A nanobody against a minor tail protein

The surface we are looking at belongs to a minor tail protein. It is mostly loop, with a little helix at one side, and it presents a mixture of aromatic rings, polar groups and arginines. The binder that covers it is a nanobody, whose three variable loops are CDR1, CDR2 and CDR3.

Here is the target: MMNEFVWKLEVEYPEGPNYAPPNWEPDDEYIDRFGTDQFWWPTVRRCYLSRSAAVNRANLLESYGARVRLFRSQPLTFEERNFQHTYPPLRSLPGGAE

And here is the starting binder: QVQLVESGGGLVQAGGSLRLSCAVSGRTSDLYFVGWFRQAPGKEREFVAGIMVAPGNTYVADSAKGRFTISRDNAKNSVYLQMDSLKPEDTALYYCAAIDADGYPGPNSAESYDYWGQGTQVTVSS

The predicted pose of the binder on its target:
Amino acid sequence: MMNEFVWKLEVEYPEGPNYAPPNWEPDDEYIDRFGTDQFWWPTVRRCYLSRSAAVNRANLLESYGARVRLFRSQPLTFEERNFQHTYPPLRSLPGGAE
Amino acid sequence: QVQLVESGGGLVQAGGSLRLSCAVSGRTSDLYFVGWFRQAPGKEREFVAGIMVAPGNTYVADSAKGRFTISRDNAKNSVYLQMDSLKPEDTALYYCAAIDADGYPGPNSAESYDYWGQGTQVTVSS
């Protein structure tokens, strides 16, 4: 039995237009990368393919003062969908004979 | 897909004010940051101000601090740039831009932005 799941986070952030975590300070590398000395929240993906990736991101966000809820999908199912094929099967490509 | 539509540009005398609007539509729950850039003829685009979609942190370029204010109206999915004490040097085409939730933050770099509006002209006369 193969179970495929994705994981997502819901994040509740501290309020305030100028929020930064207590005692947070940017170093020169941060300022060079982000172009600001203000705190930027880590990004959150639409979903994660592993629980450990989601949890690591959740822990990072919580370490900065957010509240994070972790969700798992139902088992994934996939339905084949058509698309316009623009290339022939591989046996018809360069080096093939058909 | 996200669409950004700017409005509110125009001609104003130095010392005057304008309020730019950026209407954001489409998959707006997937946005990380909305920012304003400007470009004067012969110059590169430069960051002016921006706001994180959540939690609402704001950022203003040094050239605009104390004069420009950015805000957001969640009900209208709109971001506003209030420009006060305008100077001839503020004359430019102003663009609204947005960073996707999966993108890398970097508010001062135009390369970081995934979506762009068409621009609205601001002209400040002396």

Numbering runs sequentially along each chain, without an antibody scheme. Every structure and every effect on binding is a computed prediction, and none is measured. Each variant is compared with the baseline, the best design so far. We begin with a binder that cannot be placed reliably on the target.

First we put leucine in place of both Tyr32 in CDR1 and Gly56 in CDR2. This variant should bind less tightly than the baseline. Neither has a trustworthy position on the target, so contacts cannot tell us why, and we keep the starting sequence.

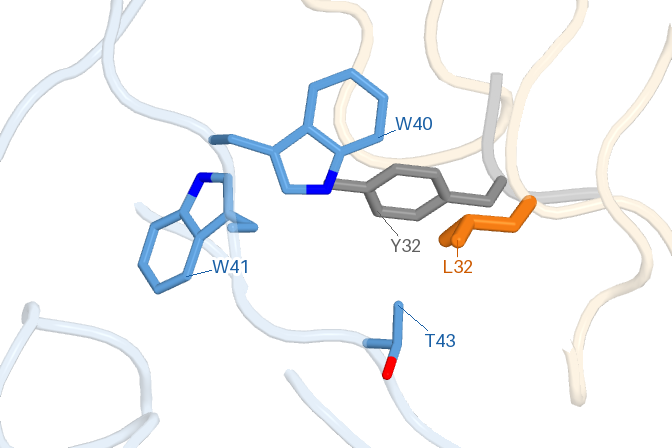
Leucine in place of Tyr32 near target Trp40, Trp41 and Thr43, with the old side chain gray, the new one orange and the target's residues blue. Here and below, any dashes link polar atoms that lie close in one sampled model; the description keeps to bonds found in a majority of the models.

Now take histidine in place of Tyr32, with leucine in place of Pro105 in CDR3. The binder bearing this pair is predicted to outperform the baseline by a wide margin. A definite pose emerges. His32 rests against the target's Trp40 and Thr43 and hydrogen bonds to the backbone of Trp41, while Leu105 grazes target Arg33 and Phe34. A compact, polar ring plausibly suits a spot offering both aromatic surface and exposed backbone, although the credit belongs to the pair. Both go forward.

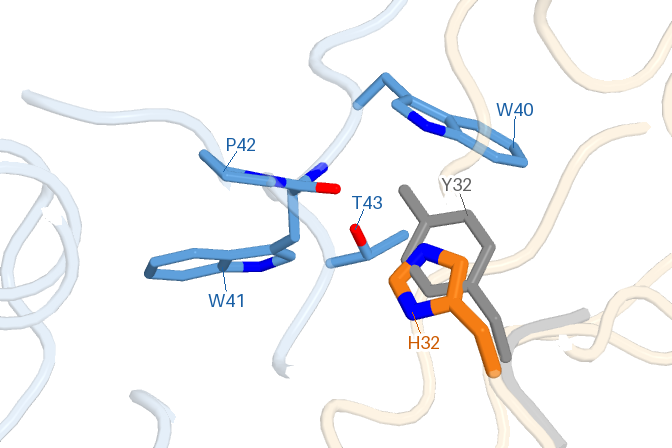
Histidine in place of Tyr32, with target Trp40, Trp41, Pro42 and Thr43.

With aspartate in place of Ser29 in CDR1, the binder keeps about the same predicted affinity. Neither side chain touches the target consistently, so the added charge presumably has no partner. Serine stays.

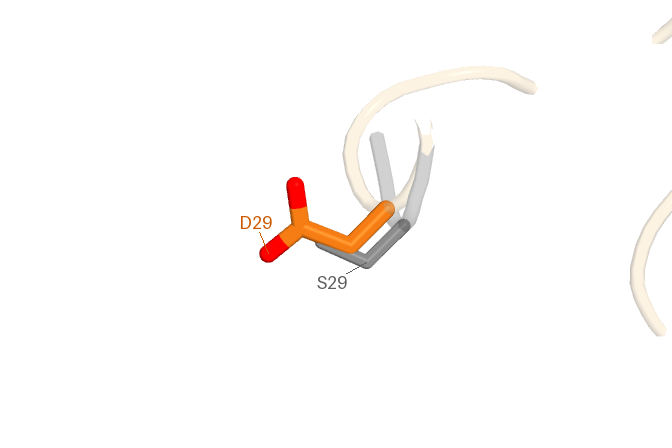
Aspartate in place of Ser29, with no target residue close enough to show.

Next come arginine in place of Asp30 in CDR1 and isoleucine in place of Leu105. The computed verdict is greatly reduced binding, and the pose becomes uncertain. Asp30 lies against the target's Arg46 in a salt bridge, so arginine would turn attraction into repulsion. That is a likely cause, but isoleucine also brings a branch close to the CDR3 backbone, and we cannot separate the two. We keep neither.

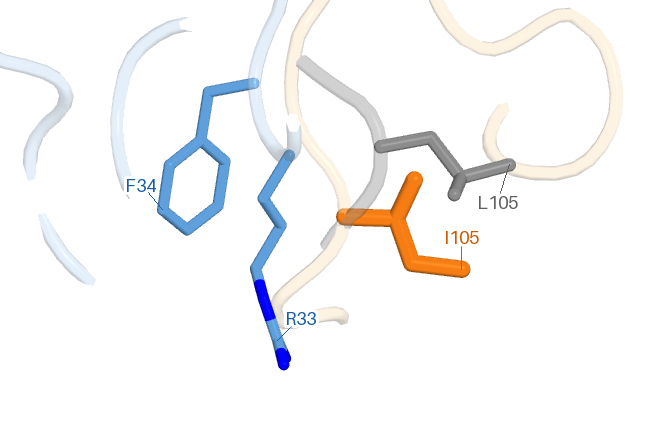
Isoleucine in place of Leu105, beside target Arg33 and Phe34.

The variant with proline in place of Gly106 in CDR3 should bind far less tightly than the baseline. Glycine only brushes target Phe34 and Trp40, yet with proline there is no dependable pose. The loop may need a backbone shape that glycine allows and proline's ring forbids. Glycine stays.

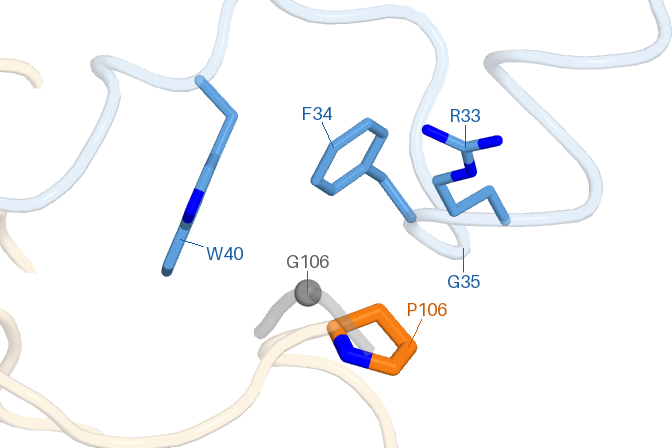
Proline in place of Gly106, laid onto the earlier design's pose, with target Arg33, Phe34, Gly35 and Trp40.

In CDR2, the binder bearing alanine in place of Pro55 is expected to outperform the baseline. Both residues sit against the target's Tyr13 and Trp41, so the contacts do not explain the gain. Perhaps a less constrained loop settles better against those rings. Ala55 joins the baseline.

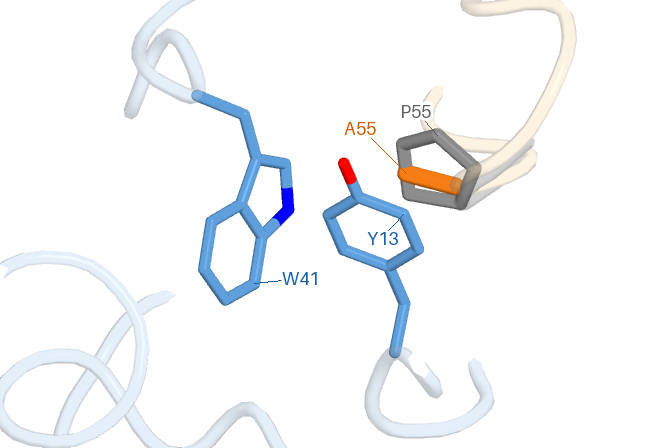
Alanine in place of Pro55, next to target Tyr13 and Trp41.

Glutamine in place of Arg27 in CDR1 leaves predicted affinity about where it is. The binder's arginine sits near the like-charged target Arg46, and glutamine makes only glancing contact there. Relieving that repulsion apparently buys little, and we retain Arg27.

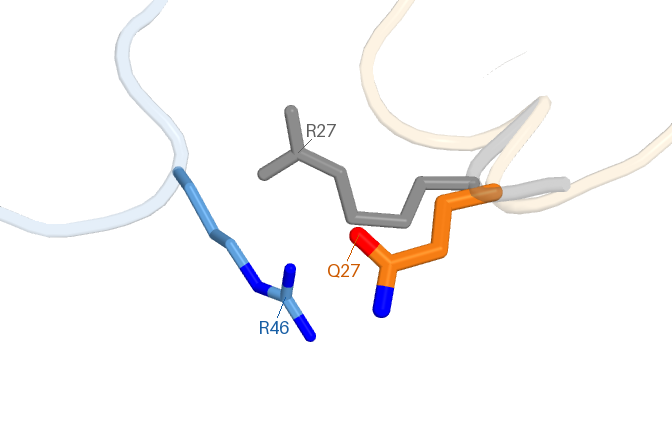
Glutamine in place of Arg27, near target Arg46.

For glutamine in place of Asp102 in CDR3, the modelled verdict is essentially unchanged binding. A salt bridge to the target's Arg45 gives way to light contact with Thr43 and Arg45. That bridge seems dispensable, perhaps because water competes for both charges. The baseline keeps Asp102.

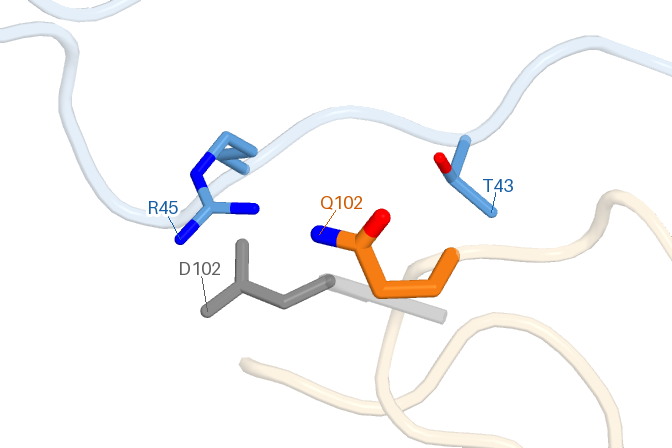
Glutamine in place of Asp102, with the old binder laid onto the new pose beside target Thr43 and Arg45.

Now we combine tyrosine in place of Phe33 in CDR1 with aspartate in place of Asn57 in CDR2. This variant should bind much less tightly, and it can no longer be placed with confidence. In the baseline, the binder's Phe33 leans on target Trp40, while Asn57 touches target Pro17 and hydrogen bonds to Trp41 and the Tyr19 backbone. Tyrosine's hydroxyl might crowd the site, and aspartate adds charge while giving up a hydrogen bond donor. Either could be responsible, and both are dropped.

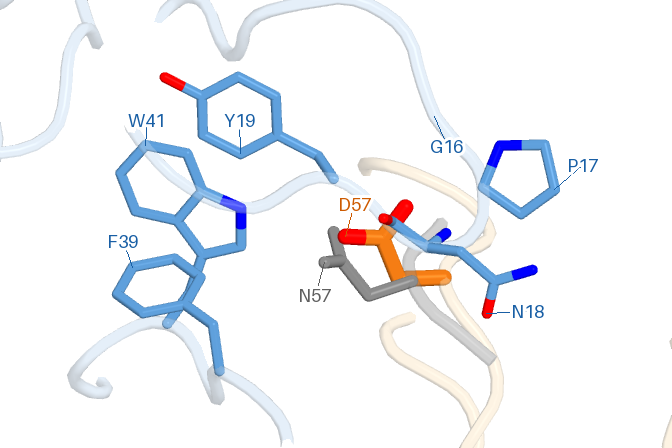
Aspartate in place of Asn57, among target residues including Pro17, Tyr19, Phe39 and Trp41.

The binder bearing glutamate in place of Gly106 is predicted to underperform the baseline. Glutamate just reaches target Arg33, whereas glycine skims Phe34 and Trp40. Elsewhere, the binder's Asp102 gains contact with Arg46, and Leu105 with Trp40 and Thr43, but His32 loses its hold on both tryptophans, hydrogen bond included. As with proline, replacing this glycine seems to disturb the wider fit, so it stays.

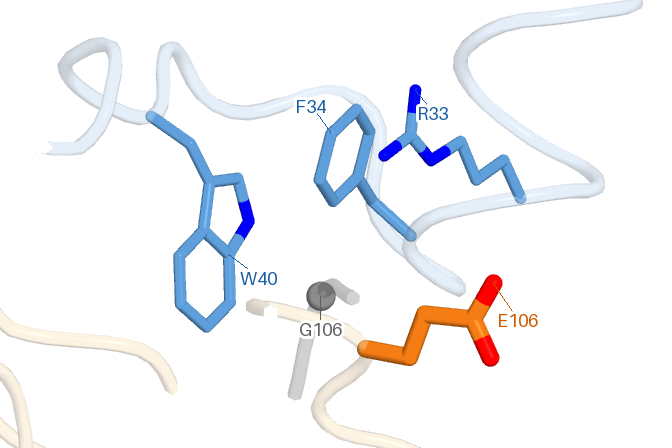
Glutamate in place of Gly106, with target Arg33, Phe34 and Trp40.

With methionine in place of Asn57, the binder loses a great deal of predicted affinity. Methionine lies against target Pro17, Tyr19 and Phe39, but both of asparagine's hydrogen bonds disappear, and the binder's Ala55 loses contact with Trp41. Greasy contact appears a poor trade for a neutral amide that links two stretches of the target. Asn57 remains.

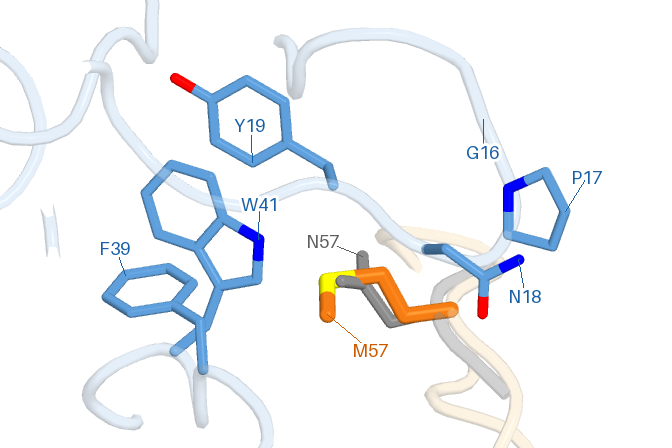
Methionine in place of Asn57, among target residues including Pro17, Tyr19, Phe39 and Trp41.

Back in CDR3, we put glutamine in place of Asp100 and asparagine in place of Ala101. The computed verdict is improved binding. Position 100 has no lasting target contact either way. Ala101 only skirts target Thr43, Val44 and Arg45, whereas Asn101 hydrogen bonds through its backbone to Thr43, and the backbone of the binder's Gly103 gains a bond to Trp40. Since these are backbone bonds, the pair may work by reseating the loop. We carry both forward.

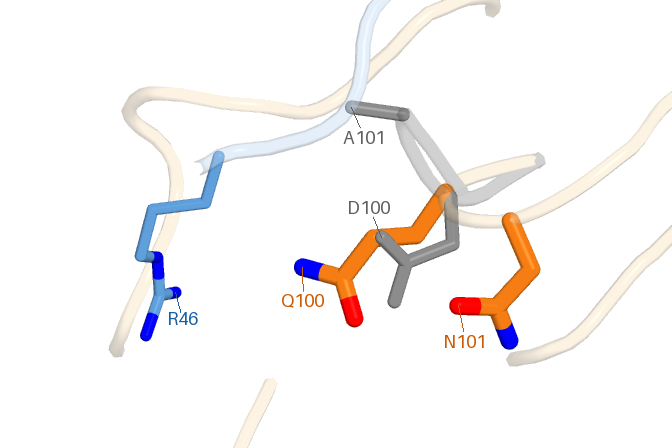
Glutamine in place of Asp100 and asparagine in place of Ala101, with the old binder laid onto the new pose near target Arg46.

Proline in place of Leu105 restores the original residue. This variant should bind less tightly than the baseline. Both residues lightly touch target Arg33 and Phe34, but with proline, backbone hydrogen bonds vanish from the binder's Gly103 to Trp40 and from Tyr104 to Arg33. Leucine therefore helps in its own right here, probably through loop shape, and we keep it.

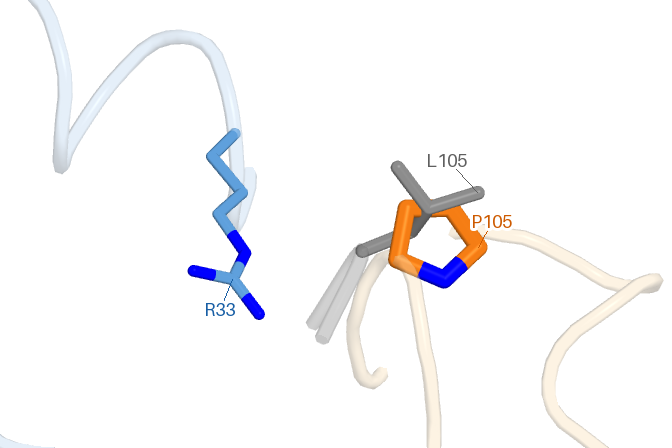
Proline in place of Leu105, beside target Arg33.

The binder bearing alanine in place of Asp114 in CDR3 is expected to outperform the baseline. Neither residue has a steady target contact, so the effect is presumably indirect. Asn101 now nestles against target Val44 and hydrogen bonds to its backbone. Meanwhile Gly103 loses its bond to Trp40, and Asp30 loses its packing against Arg46, though their salt bridge survives. Ala114 enters the baseline.

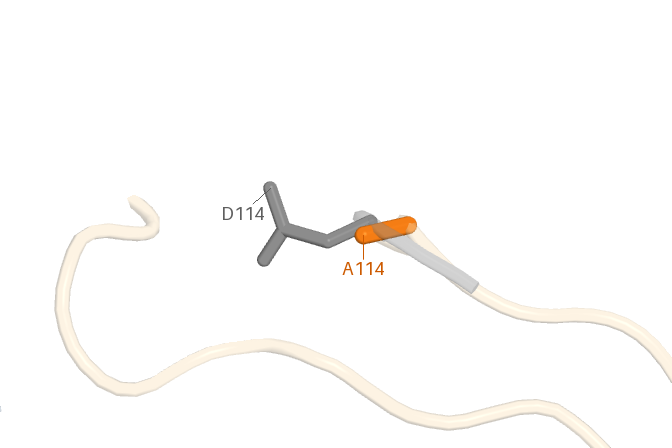
Alanine in place of Asp114, with no target residue close enough to show.

With glutamate in place of Asn101, the binder loses predicted affinity. The backbone bond to target Thr43 persists, a salt bridge to Arg45 forms, and the binder's Asp30 settles against Arg46 again. But the packing and hydrogen bond at Val44 are gone, which suggests that the short amide's close fit is worth more than the charge pair. Asparagine stays.

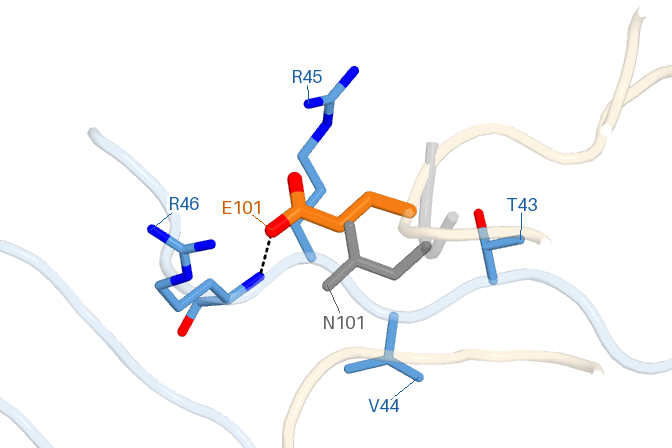
Glutamate in place of Asn101, with target Thr43, Val44, Arg45 and Arg46.

Consider isoleucine in place of both Ala54 in CDR2 and Pro107 in CDR3. The modelled verdict is reduced binding. Position 54 meets target Tyr13 either way. Pro107 rests on target Thr36 and Trp40, while Ile107 touches Gly35 and Trp40 and forms a backbone-to-backbone hydrogen bond with Phe34. The binder's Asp102 gains contact with Arg45, but Arg27 stops leaning on Arg46 and Asn101 loses its bond to Val44. The extra bulk may shift the loops, though we cannot say which substitution does so. Neither is kept.

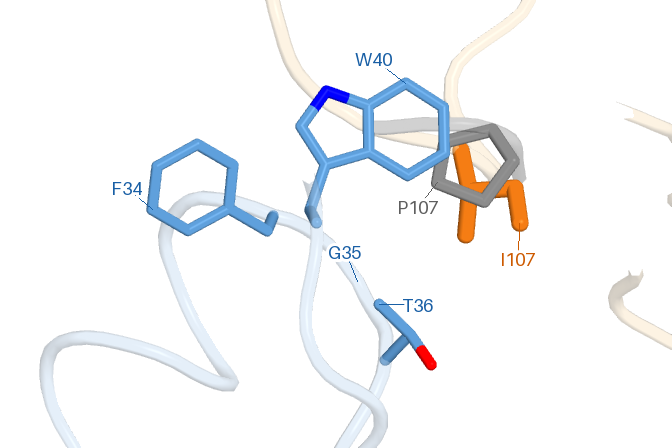
Isoleucine in place of Pro107, with target Phe34, Gly35, Thr36 and Trp40.

The best design overall thus carries His32, Ala55, Gln100, Asn101, Leu105 and Ala114. It has a confidently modelled interface and is predicted to bind far better than the start.

Its sequence is: QVQLVESGGGLVQAGGSLRLSCAVSGRTSDLHFVGWFRQAPGKEREFVAGIMVAAGNTYVADSAKGRFTISRDNAKNSVYLQMDSLKPEDTALYYCAAIQNDGYLGPNSAESYAYWGQGTQVTVSS

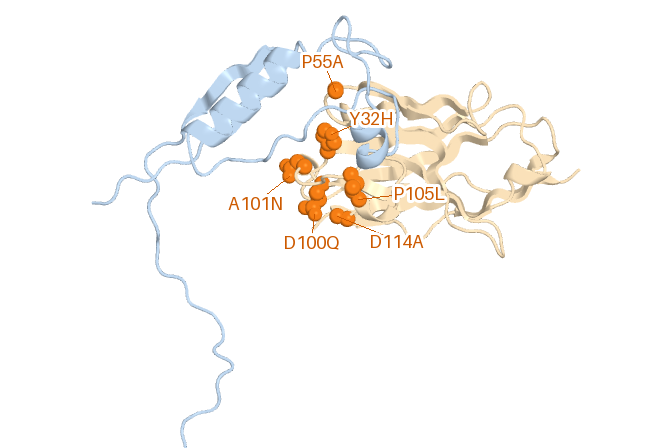
The whole final complex, target pale blue and binder pale orange, with side chains that differ from the start as orange spheres.

So what does this target want? The predictions favor surrounding its Trp40 and Trp41 with rings and nonpolar side chains, supplied by the binder's His32, Phe33, Met52, Tyr59, Ile99 and Pro107, although several of these are never varied. They favor small residues at binder positions 54 and 55, against target Tyr13. They also favor polar groups that reach the target's backbone: His32 to Trp41, Asn57 to Tyr19 and Asn101 to Val44. In CDR3, they prefer leucine at 105, alanine at 114 and glycine at 106, whose backbone pairs with target Phe34 in the final model.

Charge calls for more care. The predictions support keeping the binder's Asp30 opposite target Arg46, on the evidence of a paired substitution, but show no reward for salt bridges to Arg45. And they argue against proline at 105, proline or glutamate at 106, and trading the hydrogen bonds of Asn57 or Asn101 for bulk or charge.